Student: The target is a glyoxalase/fosfomycin resistance/dioxygenase domain-containing protein.

Target sequence: MLLAPYLTFYGNCRAAFEFYEMALGGKIMAMISFADMPADATAPEIANDLIMHAHMTIGEQTLMASDAPPEQAGSPTQGICLSLQVDDAAEAETLFGRLAEGGTVQMPLQETFWATRFGMVTDRFGTPWMVNCSNDWRPDQP

Starting binder: SPPSPDEFMELWRFFLEVVRKRLPPEQVGSPRAYKDEVELIFRNFAEFFGVEVDDDLLRRFDELMQ

Modelled complex:
Amino acid sequence: MLLAPYLTFYGNCRAAFEFYEMALGGKIMAMISFADMPADATAPEIANDLIMHAHMTIGEQTLMASDAPPEQAGSPTQGICLSLQVDDAAEAETLFGRLAEGGTVQMPLQETFWATRFGMVTDRFGTPWMVNCSNDWRPDQP
Amino acid sequence: SPPSPDEFMELWRFFLEVVRKRLPPEQVGSPRAYKDEVELIFRNFAEFFGVEVDDDLLRRFDELMQ
Repeated sequence: MLLAPYLTFYGNCRAAFEFYEMALGGKIMAMISFADMPADATAPEIANDLIMHAHMTIGEQTLMASDAPPEQAGSPTQGICLSLQVDDAAEAETLFGRLAEGGTVQMPLQETFWATRFGMVTDRFGTPWMVNCSNDWRPDQP
Repeated sequence: SPPSPDEFMELWRFFLEVVRKRLPPEQVGSPRAYKDEVELIFRNFAEFFGVEVDDDLLRRFDELMQ
């Protein structure tokens, strides 16, 4: 059994994934849109570059996404964050700074009692992240 | 108006060839994981055409994935 995040965008999936490739060192493995259909296949008026499926790896993890029809856009996702666990404080500072560009910082990257660096940010595409650098963290430690 | 189920599955058959080229099975961890990922694409494809995915369409999808 595998657990993988699946994100929904409403027209900006490609831009978001290209941003994650640059910001997080992700590798886009697939980016599939209606533009790949033959023109004579009676393609509907959704010939714009909406993404039917995107598949990316970040480290050893899989991130998937698609664009839903733009008229279905709703409220931002709540109660879920994507957590980046990193081993190096300088890397944490770099990643958080990149994610924060054009986004909204809920918690500035800082030292906490459980982490050398921890922060929370919603990026410019509305994806909520946390960045955690805790080389000494263990579930049972006081 | 939405395409008929037969029209929709013909459009899907064309698109599935694109999917197989752009998302090769070796890039996904297992045959079951691959089929599950392709089913996500199938459901998104149906949504854009305004087609509801019922048991008959899922059966026809499964047959193409064999």

Tutor: Every structure and every effect on binding here is a model's prediction, with nothing measured.

Student: What does Leu40Gln/Phe48Tyr do to the binder?

Tutor: It is predicted to bind far worse. In the binder's second helix, Leu40 touches the target's Tyr6 and Met64, while Phe48 sits among target residues including Phe34, Ile46, Leu50 and Pro69. Both changes add polarity to greasy contacts, but the model cannot place this mutant reliably, and neither can be blamed separately.

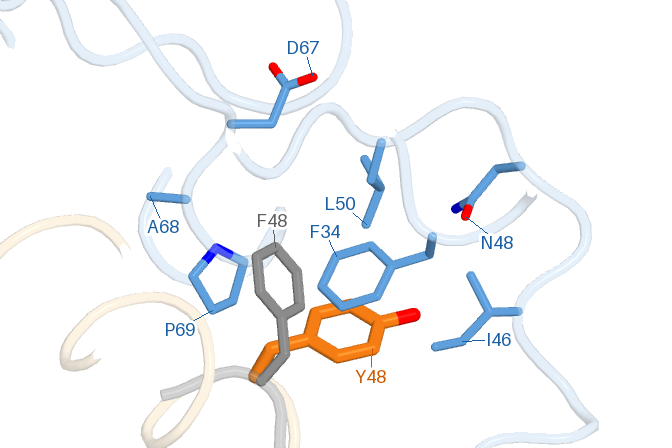
Phe48Tyr near the target's Phe34, Ile46, Leu50 and Pro69, with the old side chain gray, the new one orange and target residues blue. Here and below, any dashes link polar atoms that lie close in one sampled model; a bond that most other predictions lack is treated as absent in the text.

Student: And Glu47Trp, in the same helix?

Tutor: A large predicted loss, with no dependable bound structure. Glu47 lies against the target's Pro69 and hydrogen-bonds to its Gln72. A bulky indole may be unable to do either comfortably.

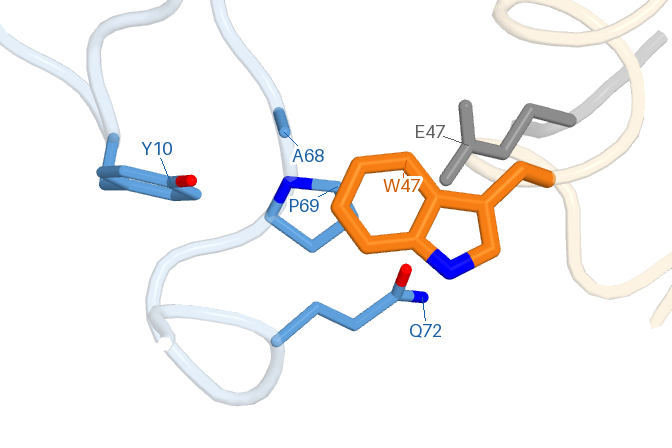
Glu47Trp beside the target's Tyr10, Ala68, Pro69 and Gln72.

Student: How about Leu40Phe?

Tutor: It is a poorer predicted binder. The ring keeps the target's Tyr6 but loses Met64, and the binder's Leu23 leaves the target's Ala30 and His55. Despite new contacts elsewhere, the larger side chain seems to shift the binder unfavorably.

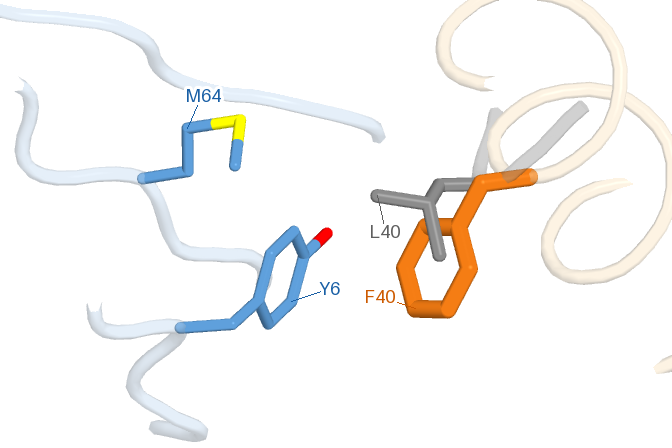
Leu40Phe with the target's Tyr6 and Met64.

Student: What about Leu23Glu/Phe49Met?

Tutor: That is predicted to destabilize the complex. In the binder's loop, Glu23 still touches the target's Ala30 but swaps nonpolar contact with His55 for a hydrogen bond. Met49 reaches the target's Ile46 instead of Phe34 and Pro44. Either trade could be responsible.

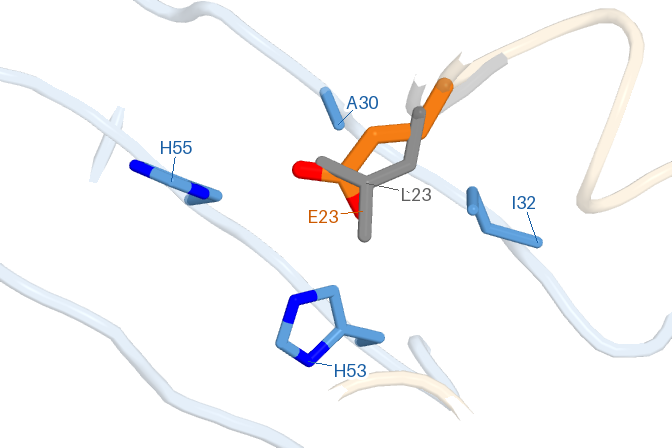
Leu23Glu near the target's Ala30, Ile32, His53 and His55.

Student: What happens with Glu37Tyr/Ile41Thr?

Tutor: It is much less likely to bind, by the model, which finds no convincing placement. The binder's Glu37 hydrogen-bonds to the target's His53 and His55, and Ile41 rests against that same His53. Removing the carboxylate and shrinking its hydrophobic neighbor probably undermines this patch, though their shares are unknown.

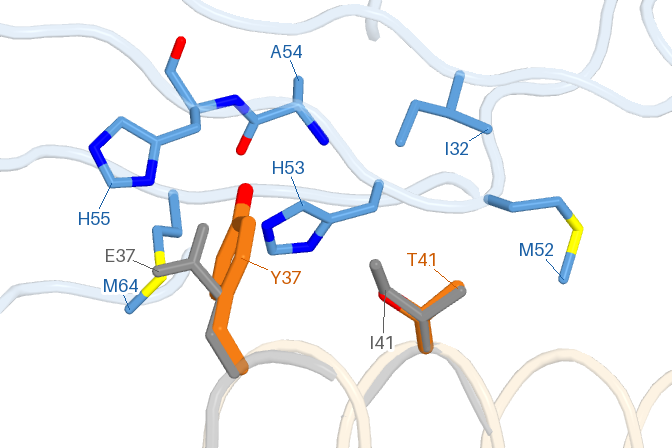
Glu37Tyr/Ile41Thr laid onto the parent's pose, near the target's Met52, His53, His55 and Met64.

Student: And Ile41Leu?

Tutor: It is predicted to bind worse. Leucine keeps the target's His53 and adds Met52, so the contacts don't explain the loss. Isoleucine's particular branching may simply fit better.

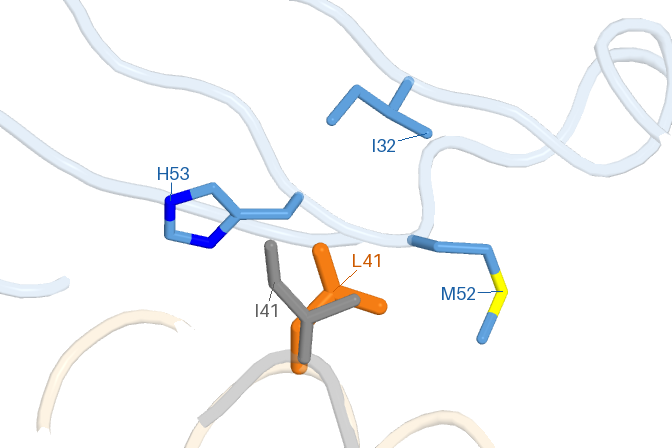
Ile41Leu beside the target's Ile32, Met52 and His53.

Student: What does Phe45Lys do?

Tutor: It is predicted to stabilize the complex, and becomes the parent. Phe45 touched the target's Phe34, Met37 and Met52. Lysine keeps contact with Met52 and hydrogen-bonds to its backbone, a bond the binder's Asn44 gives up. The first helix also resettles, bringing the binder's Phe15 against the target's Phe34. A long carbon chain with a polar tip apparently suits a spot offering both greasy surface and exposed backbone.

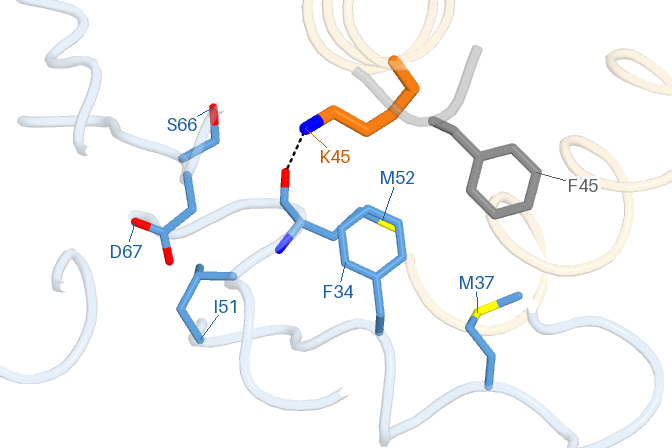
Phe45Lys among the target's Phe34, Met37, Met52 and Ser66.

Student: With Lys45 in place, what about Glu37Asp?

Tutor: A large predicted loss, and the binding arrangement becomes uncertain. Aspartate keeps the charge but is one carbon shorter, so it probably cannot reach the target's His53 and His55 as glutamate does, or lie against Met64.

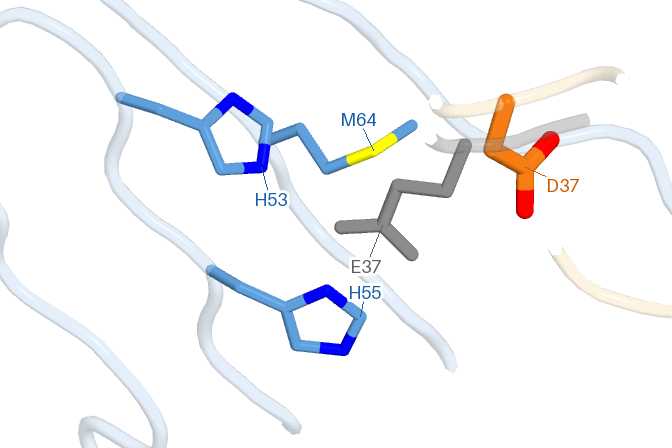
Glu37Asp laid onto the parent's pose, by the target's His53, His55 and Met64.

Student: And Phe15Met/Phe48Tyr?

Tutor: It is a far poorer predicted binder, without a trustworthy docked structure. The parent's Phe15 touches the target's Phe34, Met37 and Met52, and Phe48 also meets Phe34. Altering both rings may unsettle that shared patch.

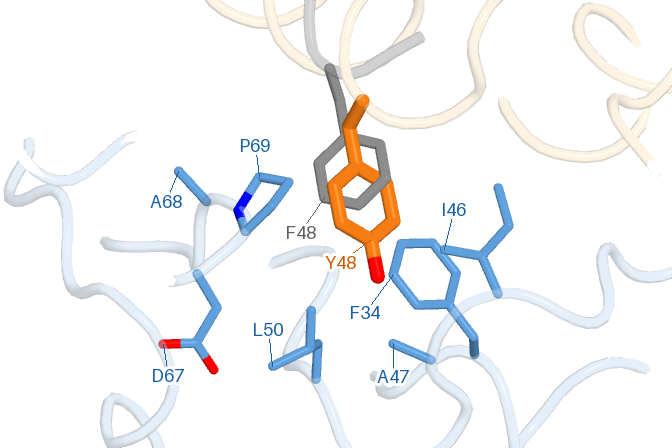
Phe48Tyr near the target's Phe34, Ile46, Leu50 and Pro69.

Student: What about Phe48Tyr alone?

Tutor: Predicted binding is about unchanged, so the parent stays. Tyrosine keeps the target's Phe34, Ala68 and Pro69 but loses Ile46 and Leu50, while the binder's Lys45 gains Phe34. The hydroxyl seems tolerated, so it alone does not account for the previous mutant's loss.

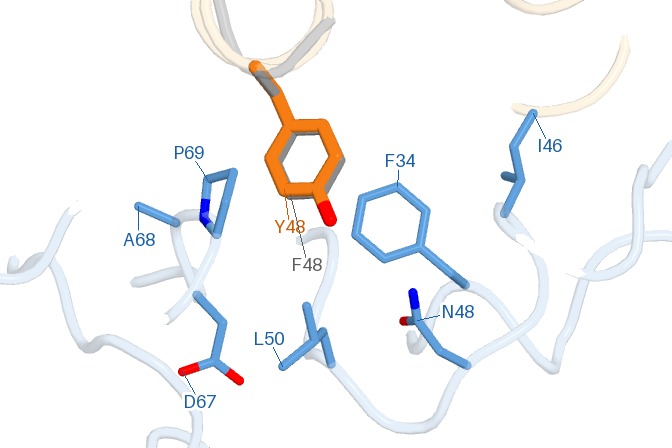
Phe48Tyr with the target's Phe34, Leu50, Ala68 and Pro69.

Student: And Phe14Arg/Phe48Tyr?

Tutor: This is a better predicted binder, and both changes pass into the new parent. In the first helix, Phe14 touched the target's Met37, Pro38 and Ala41, whereas Arg14 forms a salt bridge with the target's Asp40. Tyr48 makes the same contacts as when it was neutral alone, so the gain points to arginine, plausibly through charge pairing.

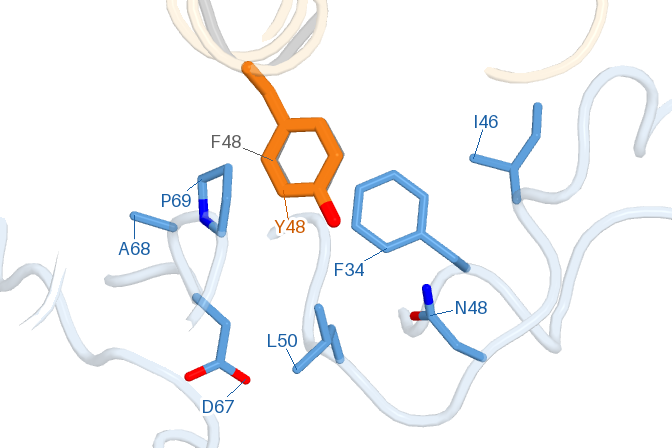
Phe48Tyr amid the target's Phe34, Ile46, Ala68 and Pro69.

Student: How does Glu37Leu/Phe49Tyr fare?

Tutor: It is predicted to bind much worse, and the model settles on no reliable pose. Leucine cannot hydrogen-bond to the target's His53 and His55, and tyrosine adds a hydroxyl where Phe49 meets the target's Phe34 and Ile46. The Glu37Asp result makes losing glutamate the likelier cause, but Tyr49 is not tested alone.

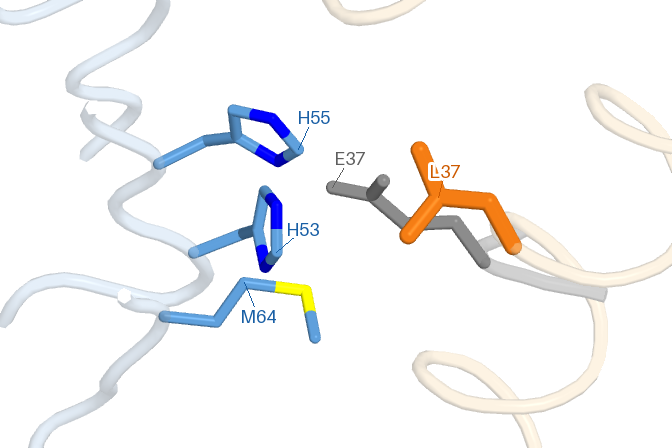
Glu37Leu by the target's His53, His55 and Met64.

Student: What about Leu40Trp?

Tutor: It is predicted to destabilize the complex greatly. Tryptophan touches the target's Tyr6 as leucine does, but the binder's Asn44 loses its hydrogen bond to that tyrosine. As with phenylalanine, extra bulk here seems to disturb other contacts.

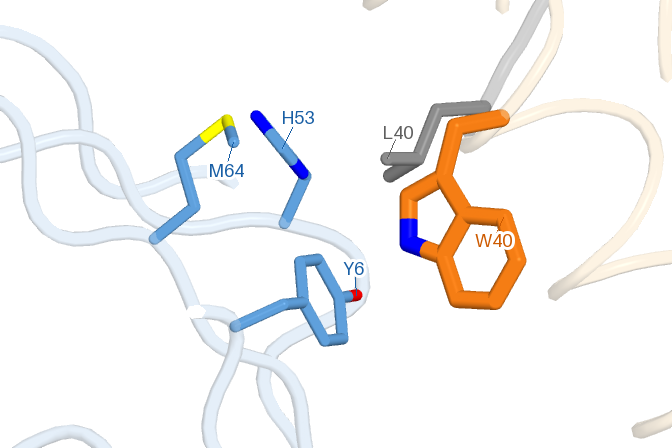
Leu40Trp near the target's Tyr6, His53 and Met64.

Student: And Leu23Ile?

Tutor: It is far less likely to bind, by the model. Isoleucine keeps the target's Ala30 but trades His55 for Ile32. Branching next to the backbone may suit this loop poorly, though so modest a contact shift hardly explains the size of the loss.

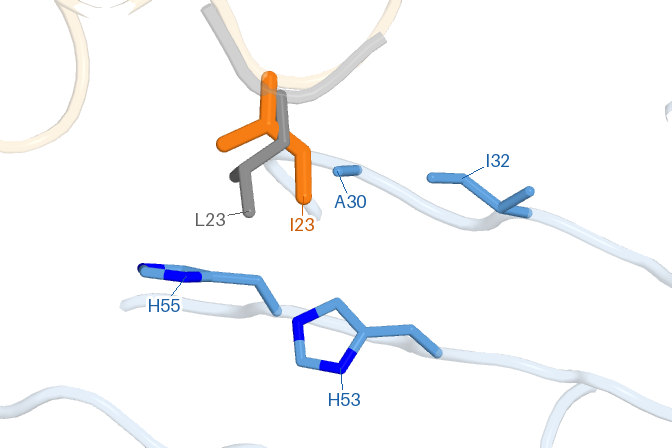
Leu23Ile among the target's Ala30, Ile32, His53 and His55.

Student: What does Val18Ala do?

Tutor: It gives a predicted loss. From the first helix, Val18 only grazes the target's Ile32, Asp36, Met37 and Pro38, and alanine touches just Asp36. The binder's Arg14 gains contacts, but these apparently don't make up for the space valine filled.

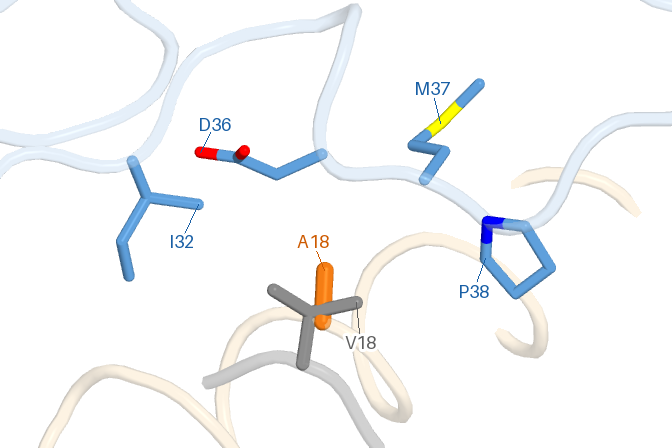
Val18Ala beside the target's Ile32, Asp36, Met37 and Pro38.

Student: And Phe15Met on this parent?

Tutor: It is predicted to bind better, and is carried forward. Methionine keeps the target's Met37 and Met52 while releasing Phe34, and the binder's Val18 settles against Ile32. A flexible chain may fit well between those methionines, but context matters: Met15 with Tyr48 fared very badly when position 14 was still phenylalanine, and the contacts don't show why.

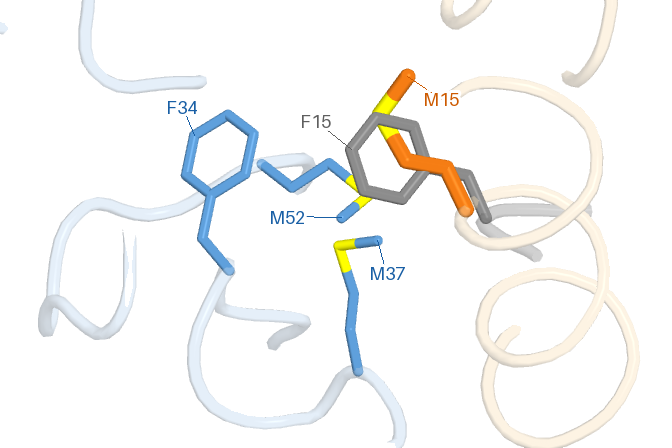
Phe15Met with the target's Phe34, Met37 and Met52.

Student: What about Met15Leu/Tyr48His?

Tutor: That is a far poorer predicted binder. Leu15 keeps the target's Met37 and Met52 and adds Phe34. His48 keeps Ala68 and Pro69, and its backbone hydrogen-bonds to the target's Gln72, but it loses Phe34. The smaller, more polar ring may cover that patch poorly, although leucine could contribute too.

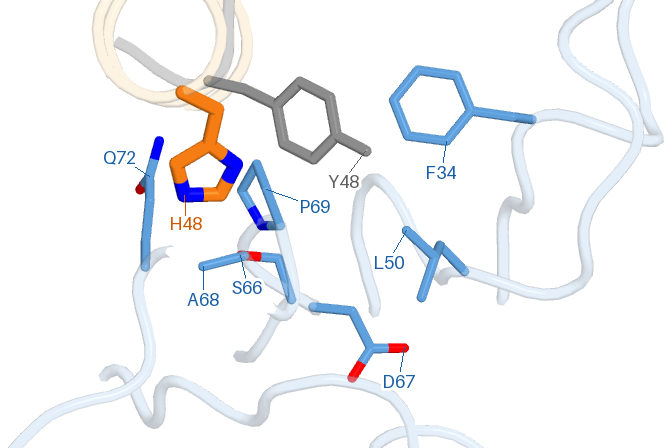
Tyr48His near the target's Phe34, Ala68, Pro69 and Gln72.

Student: Which design comes out best overall?

Tutor: The one carrying Phe14Arg/Phe15Met/Phe45Lys/Phe48Tyr. It is predicted to bind far better than the starting binder, with a confidently modelled interface.

Final sequence: SPPSPDEFMELWRRMLEVVRKRLPPEQVGSPRAYKDEVELIFRNKAEYFGVEVDDDLLRRFDELMQ

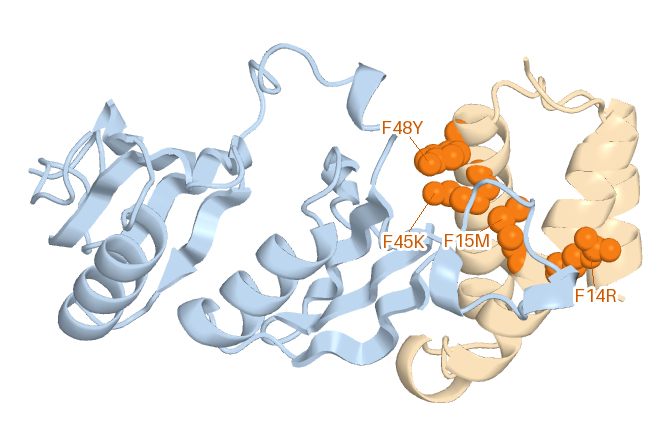
The whole final complex, with the target pale blue, the binder pale orange and side chains that differ from the start as orange spheres.

Student: So what does this target want from a binder?

Tutor: The predictions favor precise polar contacts surrounded by well-fitted hydrophobic ones. On the second helix, that means Glu37 reaching the target's His53 and His55, Asn44 bonding to its Tyr6 and Ser66, and Lys45 bonding to its Met52 backbone. Around them, they favor Leu40 against the target's Tyr6, Ile41 against His53, and phenylalanine or tyrosine at 48 over Phe34, Ala68 and Pro69. Glu47 and Phe49 are best retained.

On the first helix, they favor Arg14 near the target's Asp40, although the final model shows it touching Ala41 without that salt bridge. With arginine present, Met15 suits the target's Met37 and Met52. Val18 fills space by the target's Ile32, Arg22 pairs with its Asp36, and the loop's Leu23 covers its His55.

They argue against shortening or replacing the binder's Glu37, putting large rings at 40 or 47, shrinking Val18, or assuming that leucine and isoleucine are interchangeable at 23 and 41.